# Reading a minibinder interface on phosphoribosylglycinamide synthetase

A tyrosine sits among leucines and valines on a helical face of the target, phosphoribosylglycinamide synthetase from Bifidobacterium, with charged side chains on either side. The binder is a helical miniprotein of 92 residues. All structures and binding effects here are predicted by computation; none was measured in a laboratory.

Target: MSEEATTGGEANVANPWGADLDDPRLGLRIAAERLSLVRYVFLVQIEDGIATAAQRASLEYADAVLIGWPETDSHEVADLDGDQLATVGAQMELMERRILDFRRQERDGDVDGMTDTLVKVTECVAVIRGLYQPDFALPTFAEIQQVVQDEWDEDMDRIDADGAISTADQAEQETREADRRQTGHEGGVAA

Starting binder: MSRRAIRARAEGVLDMMSDDVDYPNAGMGELIDVLEEAEDEEVEELLEVAEELYDLMFDAYKNRGEIDEEEVQERFDELKERFEELFEKIFG

This is the structural model for those sequences.
Amino acid sequence: MSEEATTGGEANVANPWGADLDDPRLGLRIAAERLSLVRYVFLVQIEDGIATAAQRASLEYADAVLIGWPETDSHEVADLDGDQLATVGAQMELMERRILDFRRQERDGDVDGMTDTLVKVTECVAVIRGLYQPDFALPTFAEIQQVVQDEWDEDMDRIDADGAISTADQAEQETREADRRQTGHEGGVAA
Amino acid sequence: MSRRAIRARAEGVLDMMSDDVDYPNAGMGELIDVLEEAEDEEVEELLEVAEELYDLMFDAYKNRGEIDEEEVQERFDELKERFEELFEKIFG
């Protein structure tokens, strides 16, 4: 096919709806909508339980990247050049592949996978937002993860002060028990 | 065919849908996929409405400036209201 994809190429990059859209800011809107939906699905997936530190970090990162999302016609939204639009398109393609992974993980009940993939989708959207809003301070996942870990550590210190068994003590006890059992472990590994 | 997976996507799509007919929100295709995979008679009408909404919104945007905006908006309002009714009936 000698089809010319170049006429609307930058505006068409990673557009699942077709080649006839000529809005260079549509990627900004699509990225927010895709991340918002993935976040909705993740929240429903974990609604019956207490969120782990990892799950909270992935959600807080998505929320941080989505907060205050600009209208596409806002003066705060930059006009992108062709190289920047190509980057938006590449990130949108990567985002969609990661969303397919997320759907597969959902079907398989792989909540840990969904947690990791939510972070990866959020990273794509953060790159896209950063191009359209270069002056907006976006956190990194590492920064969000550290905040959540600090909160978790404070909670654990409070629980330990109240007499709860620490994870380190339990792991050490399990190691000592494993060593004692090893004396009776058969060397049936003749293979 | 998780009812929770369908509910999450339908609720998210509805939250993102504007009052005026516009480019279909980026989750509608995924909602249609999940509804089709369910093969569930109880959500079949929701699937039909979602497909009509998707097609209407995409065609309206693709042909903007060449359509009867009042007629298209009226049909969109009807389908959106039906979508909301079905959502409440199914998940209410």

Every substitution is in the binder. Each mutant is compared with its parent, the best design so far, and is dropped unless it replaces that parent.

## Helix 1, helix 2 and the loops

Q: What follows from alanine 8 to valine in helix 1, with proline 24 to aspartate in the next loop?

A: The mutant ranks far worse, with no reliable pose. Ala8 rests against target Val41 and Val44, and Pro24 against target Trp17. Crowding the valines or charging a nonpolar contact could be responsible.

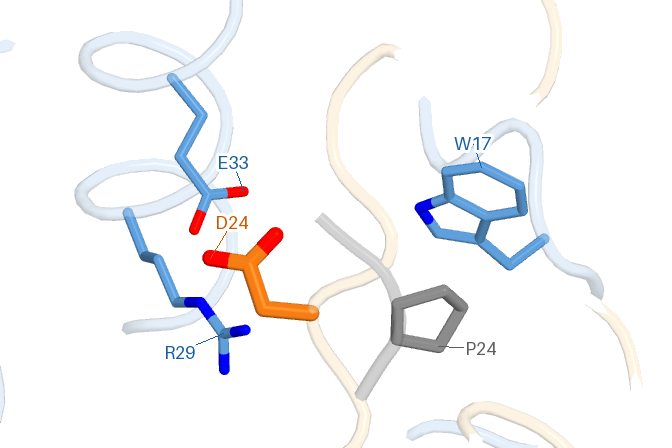
Proline 24 to aspartate on the parent's pose near Trp17, Arg29 and Glu33, with the old side chain gray, the new one orange and target residues blue. These views use one predicted model apiece and draw its polar contacts as dashes; only those that persist from model to model count as bonds in the text.

Q: How does glutamate 30 to tryptophan in helix 2 fare, with arginine 64 to histidine in a loop?

A: The pair is predicted to impair binding severely, and placement becomes uncertain. The parent's Glu30 forms a salt bridge with target Arg34, and its Arg64 with target Asp22. Neither replacement is reliably charged.

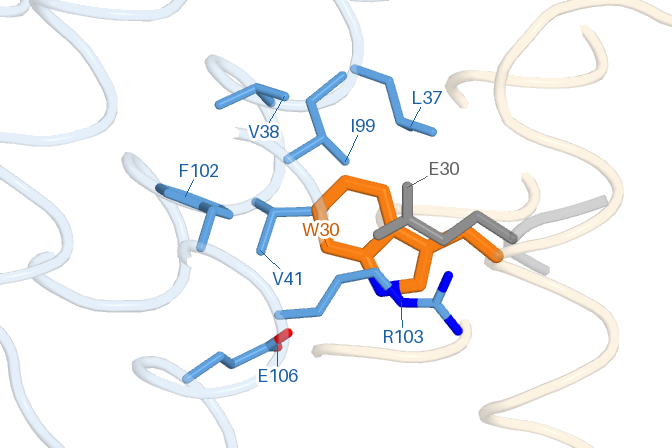
Glutamate 30 to tryptophan, with target Leu37, Phe102 and Arg103.

Q: What about asparagine 25 to proline, just before helix 2?

A: The calculation strongly disfavors it and finds no convincing pose. Asn25 only grazes target Trp17 and Glu33, so its contacts explain little. Proline may distort the loop.

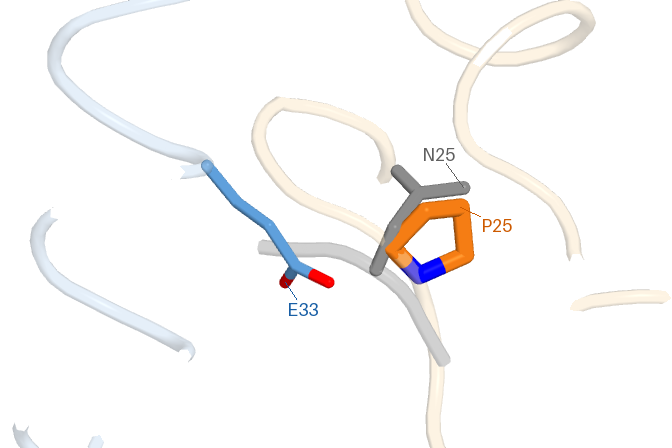
Asparagine 25 to proline on the parent's pose, beside target Glu33.

Q: Does glutamate 11 to aspartate, in helix 1, matter?

A: The modelled interface deteriorates sharply. Glu11 brushes target Tyr40, whereas the shorter Asp11 packs against it and the binder shifts. That contact does not explain the drop.

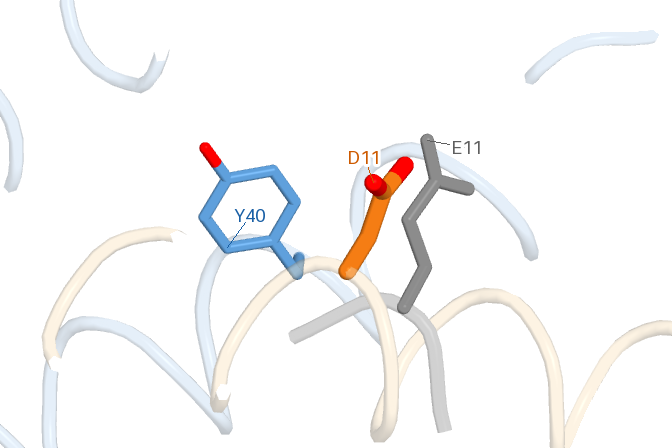
Glutamate 11 to aspartate, beside target Tyr40.

Q: And arginine 4 to alanine, early in helix 1?

A: It is far inferior by the score, with no dependable pose. Arg4 hydrogen-bonds to the backbone of target Val44 and pairs with target Glu47 and Asp48. Alanine can do neither, which probably removes an anchor.

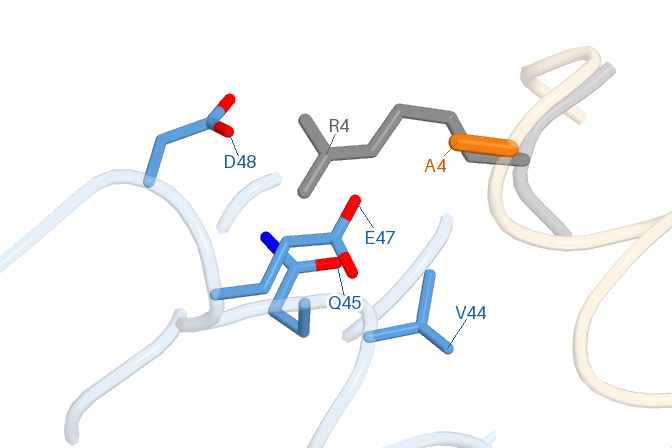
Arginine 4 to alanine on the parent's pose, near target Val44, Glu47 and Asp48.

Q: What does alanine 8 to methionine do, with proline 24 to glutamate?

A: This mutant ranks much worse and cannot be placed with confidence. It again puts bulk beside target Val41 and Val44 and an acid by target Trp17, leaving the two effects entangled.

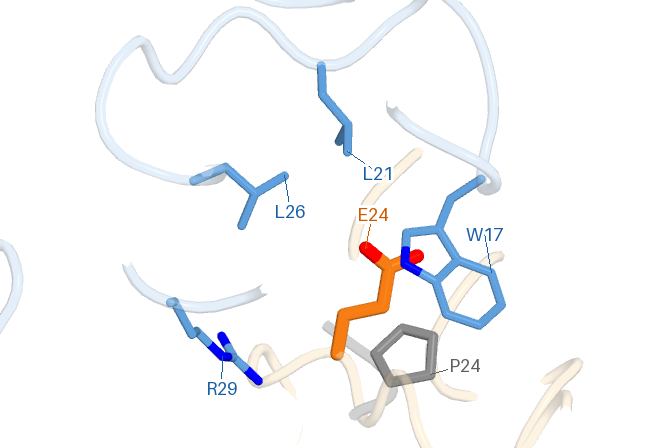
Proline 24 to glutamate on the parent's pose, near target Trp17, Leu21 and Arg29.

Q: How do methionine 16 to glutamine in helix 1 and aspartate 33 to serine in helix 2 fare?

A: Together they are predicted to impair binding greatly, and no clear pose emerges. Met16 lies against target Glu33, Ser36 and Leu37, while Asp33 pairs with target Arg103. Added polarity at the first or lost charge at the second could matter.

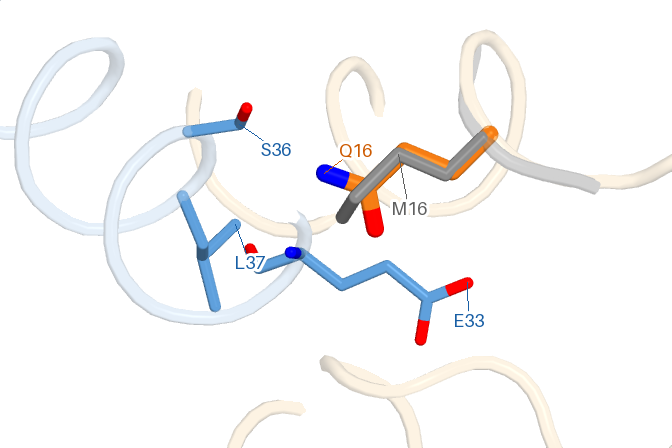
Methionine 16 to glutamine on the parent's pose, near target Glu33, Ser36 and Leu37.

Q: What about alanine 5 to leucine in helix 1, with glutamate 30 to serine?

A: The calculation heavily disfavors the pair, leaving the pose unresolved. Ala5 hardly reaches target Glu106. Serine, like tryptophan, cannot keep Glu30's salt bridge to target Arg34, a plausible shared cause.

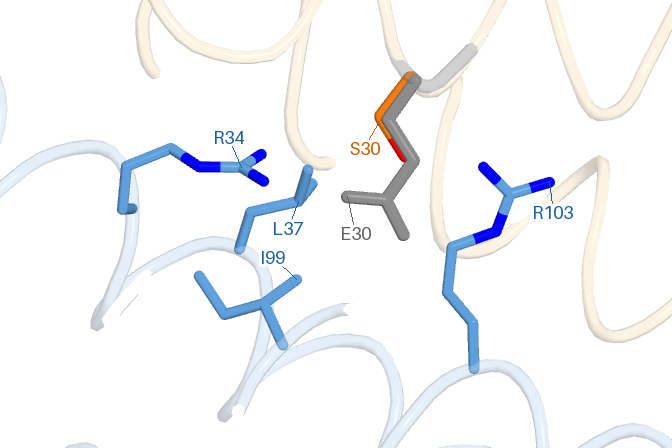
Glutamate 30 to serine on the parent's pose, near target Arg34, Leu37 and Arg103.

## The face around target Leu37 and the adjoining loop

Q: What happens with glycine 27 to alanine in helix 2?

A: The modelled interface improves, and this mutant becomes the parent. Gly27 skims target Arg34 and Leu37, whereas the new methyl group packs on Leu37 and may steady the helix. Binder Glu11 gains a hydrogen bond to target Tyr40, though binder Arg7 loses its salt bridge to target Glu47.

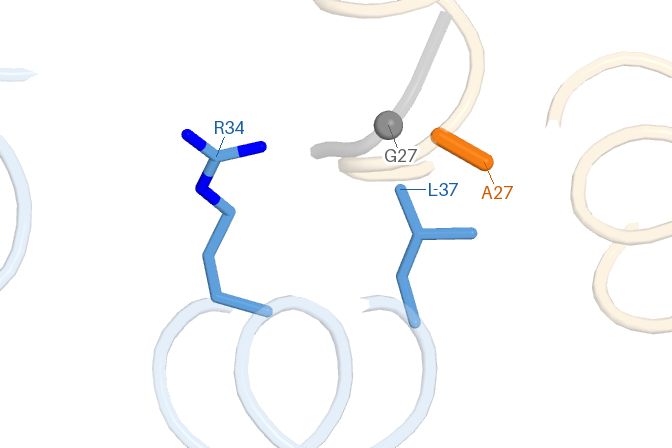
Glycine 27 to alanine, beside target Arg34 and Leu37.

Q: How do the loop substitutions aspartate 22 to tyrosine and proline 24 to serine fare?

A: They rank far worse, without a trustworthy pose. In this parent, Asp22 pairs with target Arg29, and Pro24 only brushes target Arg29 and Ile30. The lost charge or a looser loop might be the cause.

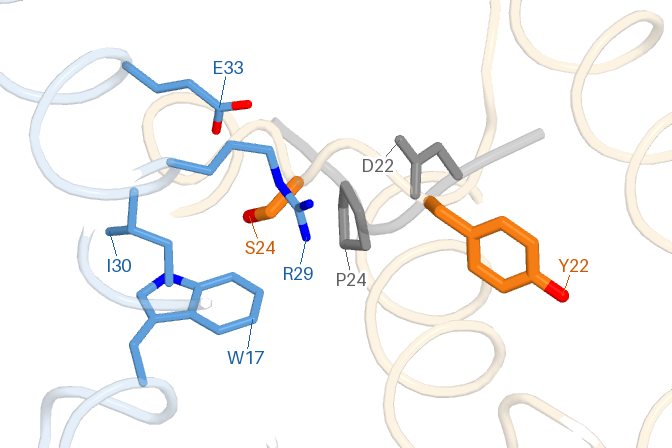
Aspartate 22 to tyrosine and proline 24 to serine, near target Trp17, Arg29 and Ile30.

Q: What of arginine 9 to tyrosine in helix 1, with glycine 29 to serine in helix 2?

A: The mutant is superior by the score, and both substitutions carry forward. Tyr9 gives up the arginine's salt bridge to target Glu106, keeps its packing on target Leu37 and Val41, and adds target Arg103. A neutral ring plausibly suits that nonpolar patch. Ser29 hydrogen-bonds to target Arg34, where glycine had no lasting contact. The pose shifts, and binder Ser2 now bonds to Glu106.

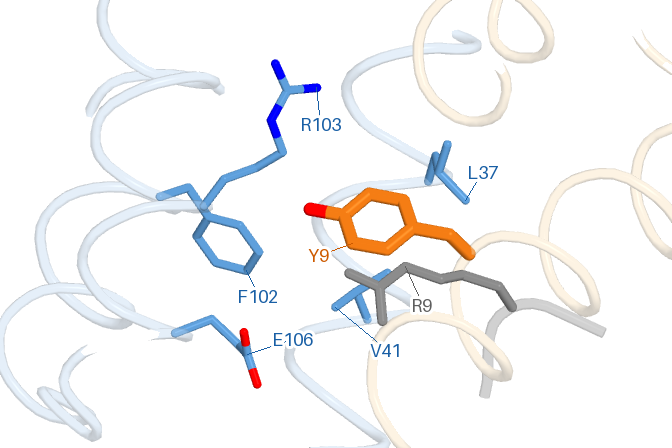
Arginine 9 to tyrosine, among target Leu37, Val41, Arg103 and Glu106.

Q: What comes of combining aspartate 15 to isoleucine in helix 1, proline 24 to tyrosine, alanine 26 to proline in helix 2, and glutamate 51 to arginine in helix 3?

A: The set is predicted to improve binding and becomes the parent. Ile15 packs on target Tyr40, and Tyr24 on target Leu21 and Leu26, where their predecessors made only glancing contacts. Pro26 keeps alanine's contact with target Ile30 and adds packing on target Arg29 and Glu33. Binder Asn25 and the Ala27 backbone now hydrogen-bond to Glu33, although Ala27 leaves target Leu37. Position 51 has no steady contact either way. Broader nonpolar packing may help, but no single substitution can take the credit.

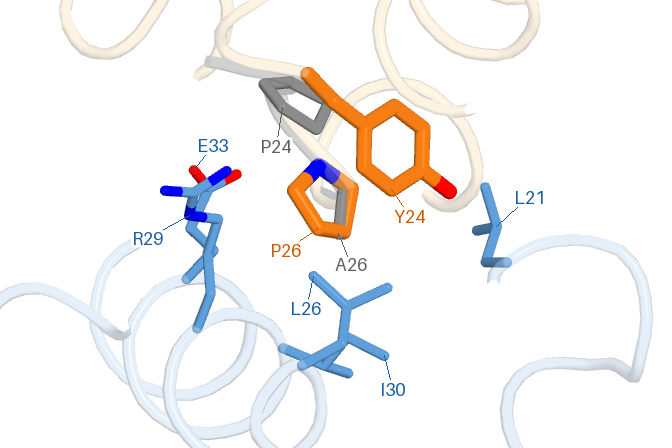
Alanine 26 to proline and proline 24 to tyrosine, near target Leu21, Leu26, Ile30 and Glu33.

## The binder's N-terminus and the start of helix 2

Q: How about methionine 1 to tryptophan, arginine 4 to isoleucine, tyrosine 23 to aspartate in the loop, and serine 29 to tryptophan?

A: The modelled interface deteriorates greatly, and the binder moves. Trp1 retains packing on target Arg103, and Asp23 trades packing and a backbone hydrogen bond with target Arg29 for a salt bridge. Trp29 leaves target Arg34 for target Pro16. Ile4 loses the pairing with target Glu47 and Asp48, a likely contributor given the alanine result.

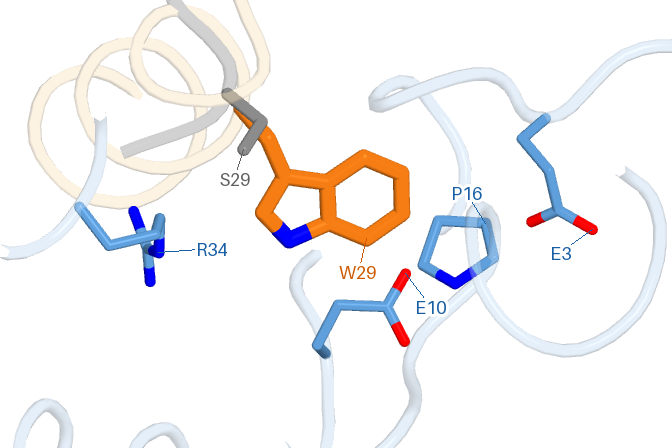
Serine 29 to tryptophan, with target Pro16 and Arg34.

Q: What does proline 26 to asparagine do alone?

A: It ranks much worse. Pro26 nestles against target Arg29, Ile30 and Glu33, while Asn26, in a shifted pose, meets target Pro16 and hydrogen-bonds to target Glu96. A small nonpolar residue seems to seat this helix end better.

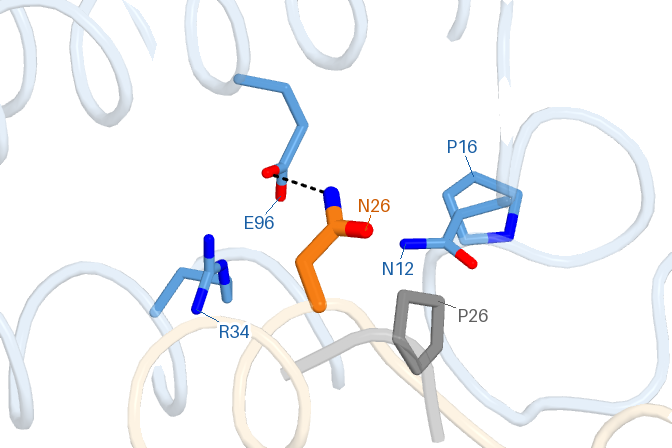
Proline 26 to asparagine, with the parent laid onto the new pose near target Pro16 and Glu96.

## Helix 1 and its neighbours

Q: What follows from tyrosine 9 to aspartate, with glycine 12 to leucine?

A: The pair is far inferior by the score and yields no credible pose. Aspartate removes the ring lying on target Leu37, Val41 and Arg103. Leucine may not fit where Gly12 skims target Leu37 and Tyr40.

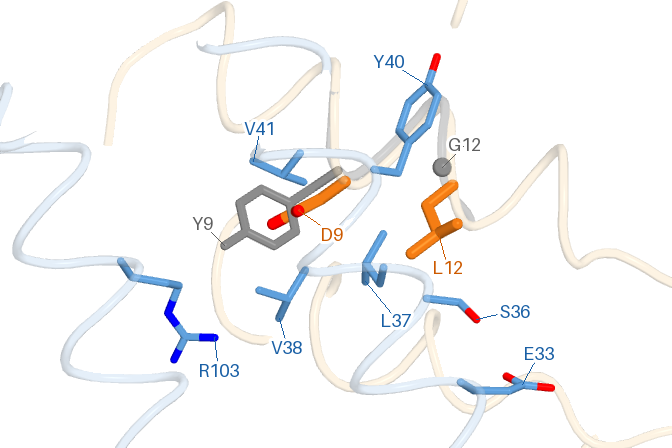
Tyrosine 9 to aspartate and glycine 12 to leucine on the parent's pose, near target Leu37, Tyr40 and Val41.

Q: And methionine 1 to arginine, with glutamate 11 to valine?

A: A large loss of binding is predicted, with placement in doubt. Met1 packs on target Arg103, which could repel an arginine. Valine cannot make Glu11's hydrogen bond to target Tyr40.

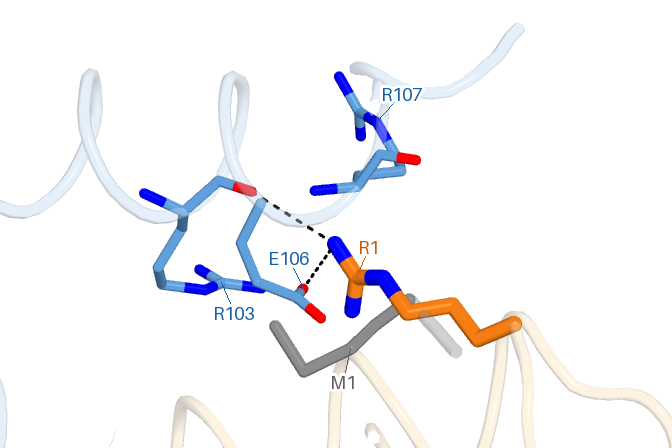
Methionine 1 to arginine, near target Arg103, Glu106 and Arg107.

Q: How do methionine 16 to phenylalanine and proline 26 to tyrosine fare?

A: The mutant ranks worse. Phe16 leaves target Leu37 for target Ser36 and Tyr40. Tyr26 keeps proline's partners and adds target Leu26 and backbone hydrogen bonds to target Glu33 and Arg34. However, binder Tyr24 loses target Leu21, and binder Asn25 loses its bond to Glu33, so the larger rings may displace their neighbours.

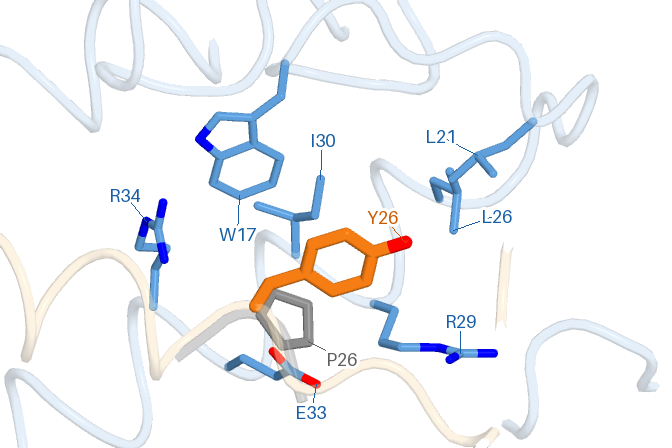
Proline 26 to tyrosine, among target Leu26, Arg29, Ile30 and Glu33.

Q: What does alanine 8 to leucine do alone?

A: The calculation strongly disfavors it, and no firm pose remains. Ala8 apparently leaves little room against target Val41 and Val44, which also fits the valine and methionine mutants.

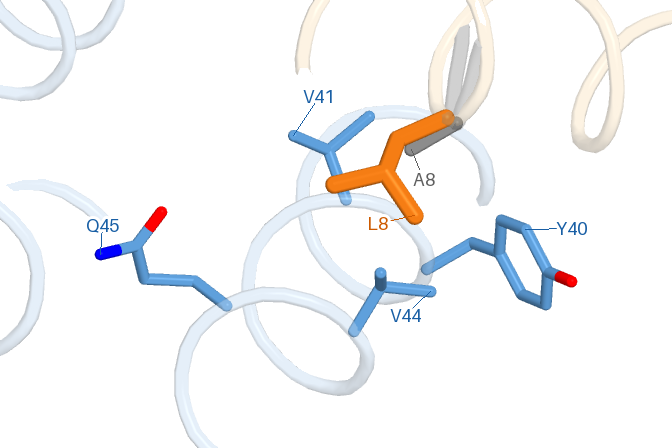
Alanine 8 to leucine on the parent's pose, near target Tyr40, Val41 and Val44.

## What the target asks of a binder

The best design carries glycine 27 to alanine, arginine 9 to tyrosine, glycine 29 to serine, aspartate 15 to isoleucine, proline 24 to tyrosine, alanine 26 to proline and glutamate 51 to arginine. It ranks far better than the start, with a confidently predicted interface.

Final binder: MSRRAIRAYAEGVLIMMSDDVDYYNPAMSELIDVLEEAEDEEVEELLEVARELYDLMFDAYKNRGEIDEEEVQERFDELKERFEELFEKIFG

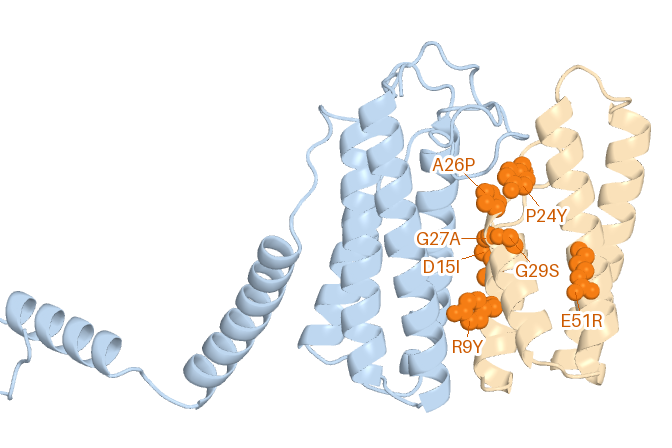
The final complex, with the target pale blue, the binder pale orange and side chains that differ from the start as orange spheres.

The predictions favor a binder that covers target Leu37, Tyr40, Val41 and Val44 with a small Ala8 and the larger Tyr9, Ile15 and Met16. Binder Tyr24 covers target Leu21 and Leu26, and compact Pro26 and Ala27 fit against target Glu33. Polar partners surround this packing: binder Arg4 for target Glu47 and Asp48, binder Glu11 for target Tyr40, and binder Ser29 and Glu30 for target Arg34.

Single substitutions give the clearest guidance. They favor alanine over glycine at 27, and argue against alanine at 4, leucine at 8, aspartate at 11, proline at 25 and asparagine at 26. Preferences elsewhere rest on combined substitutions and are less certain.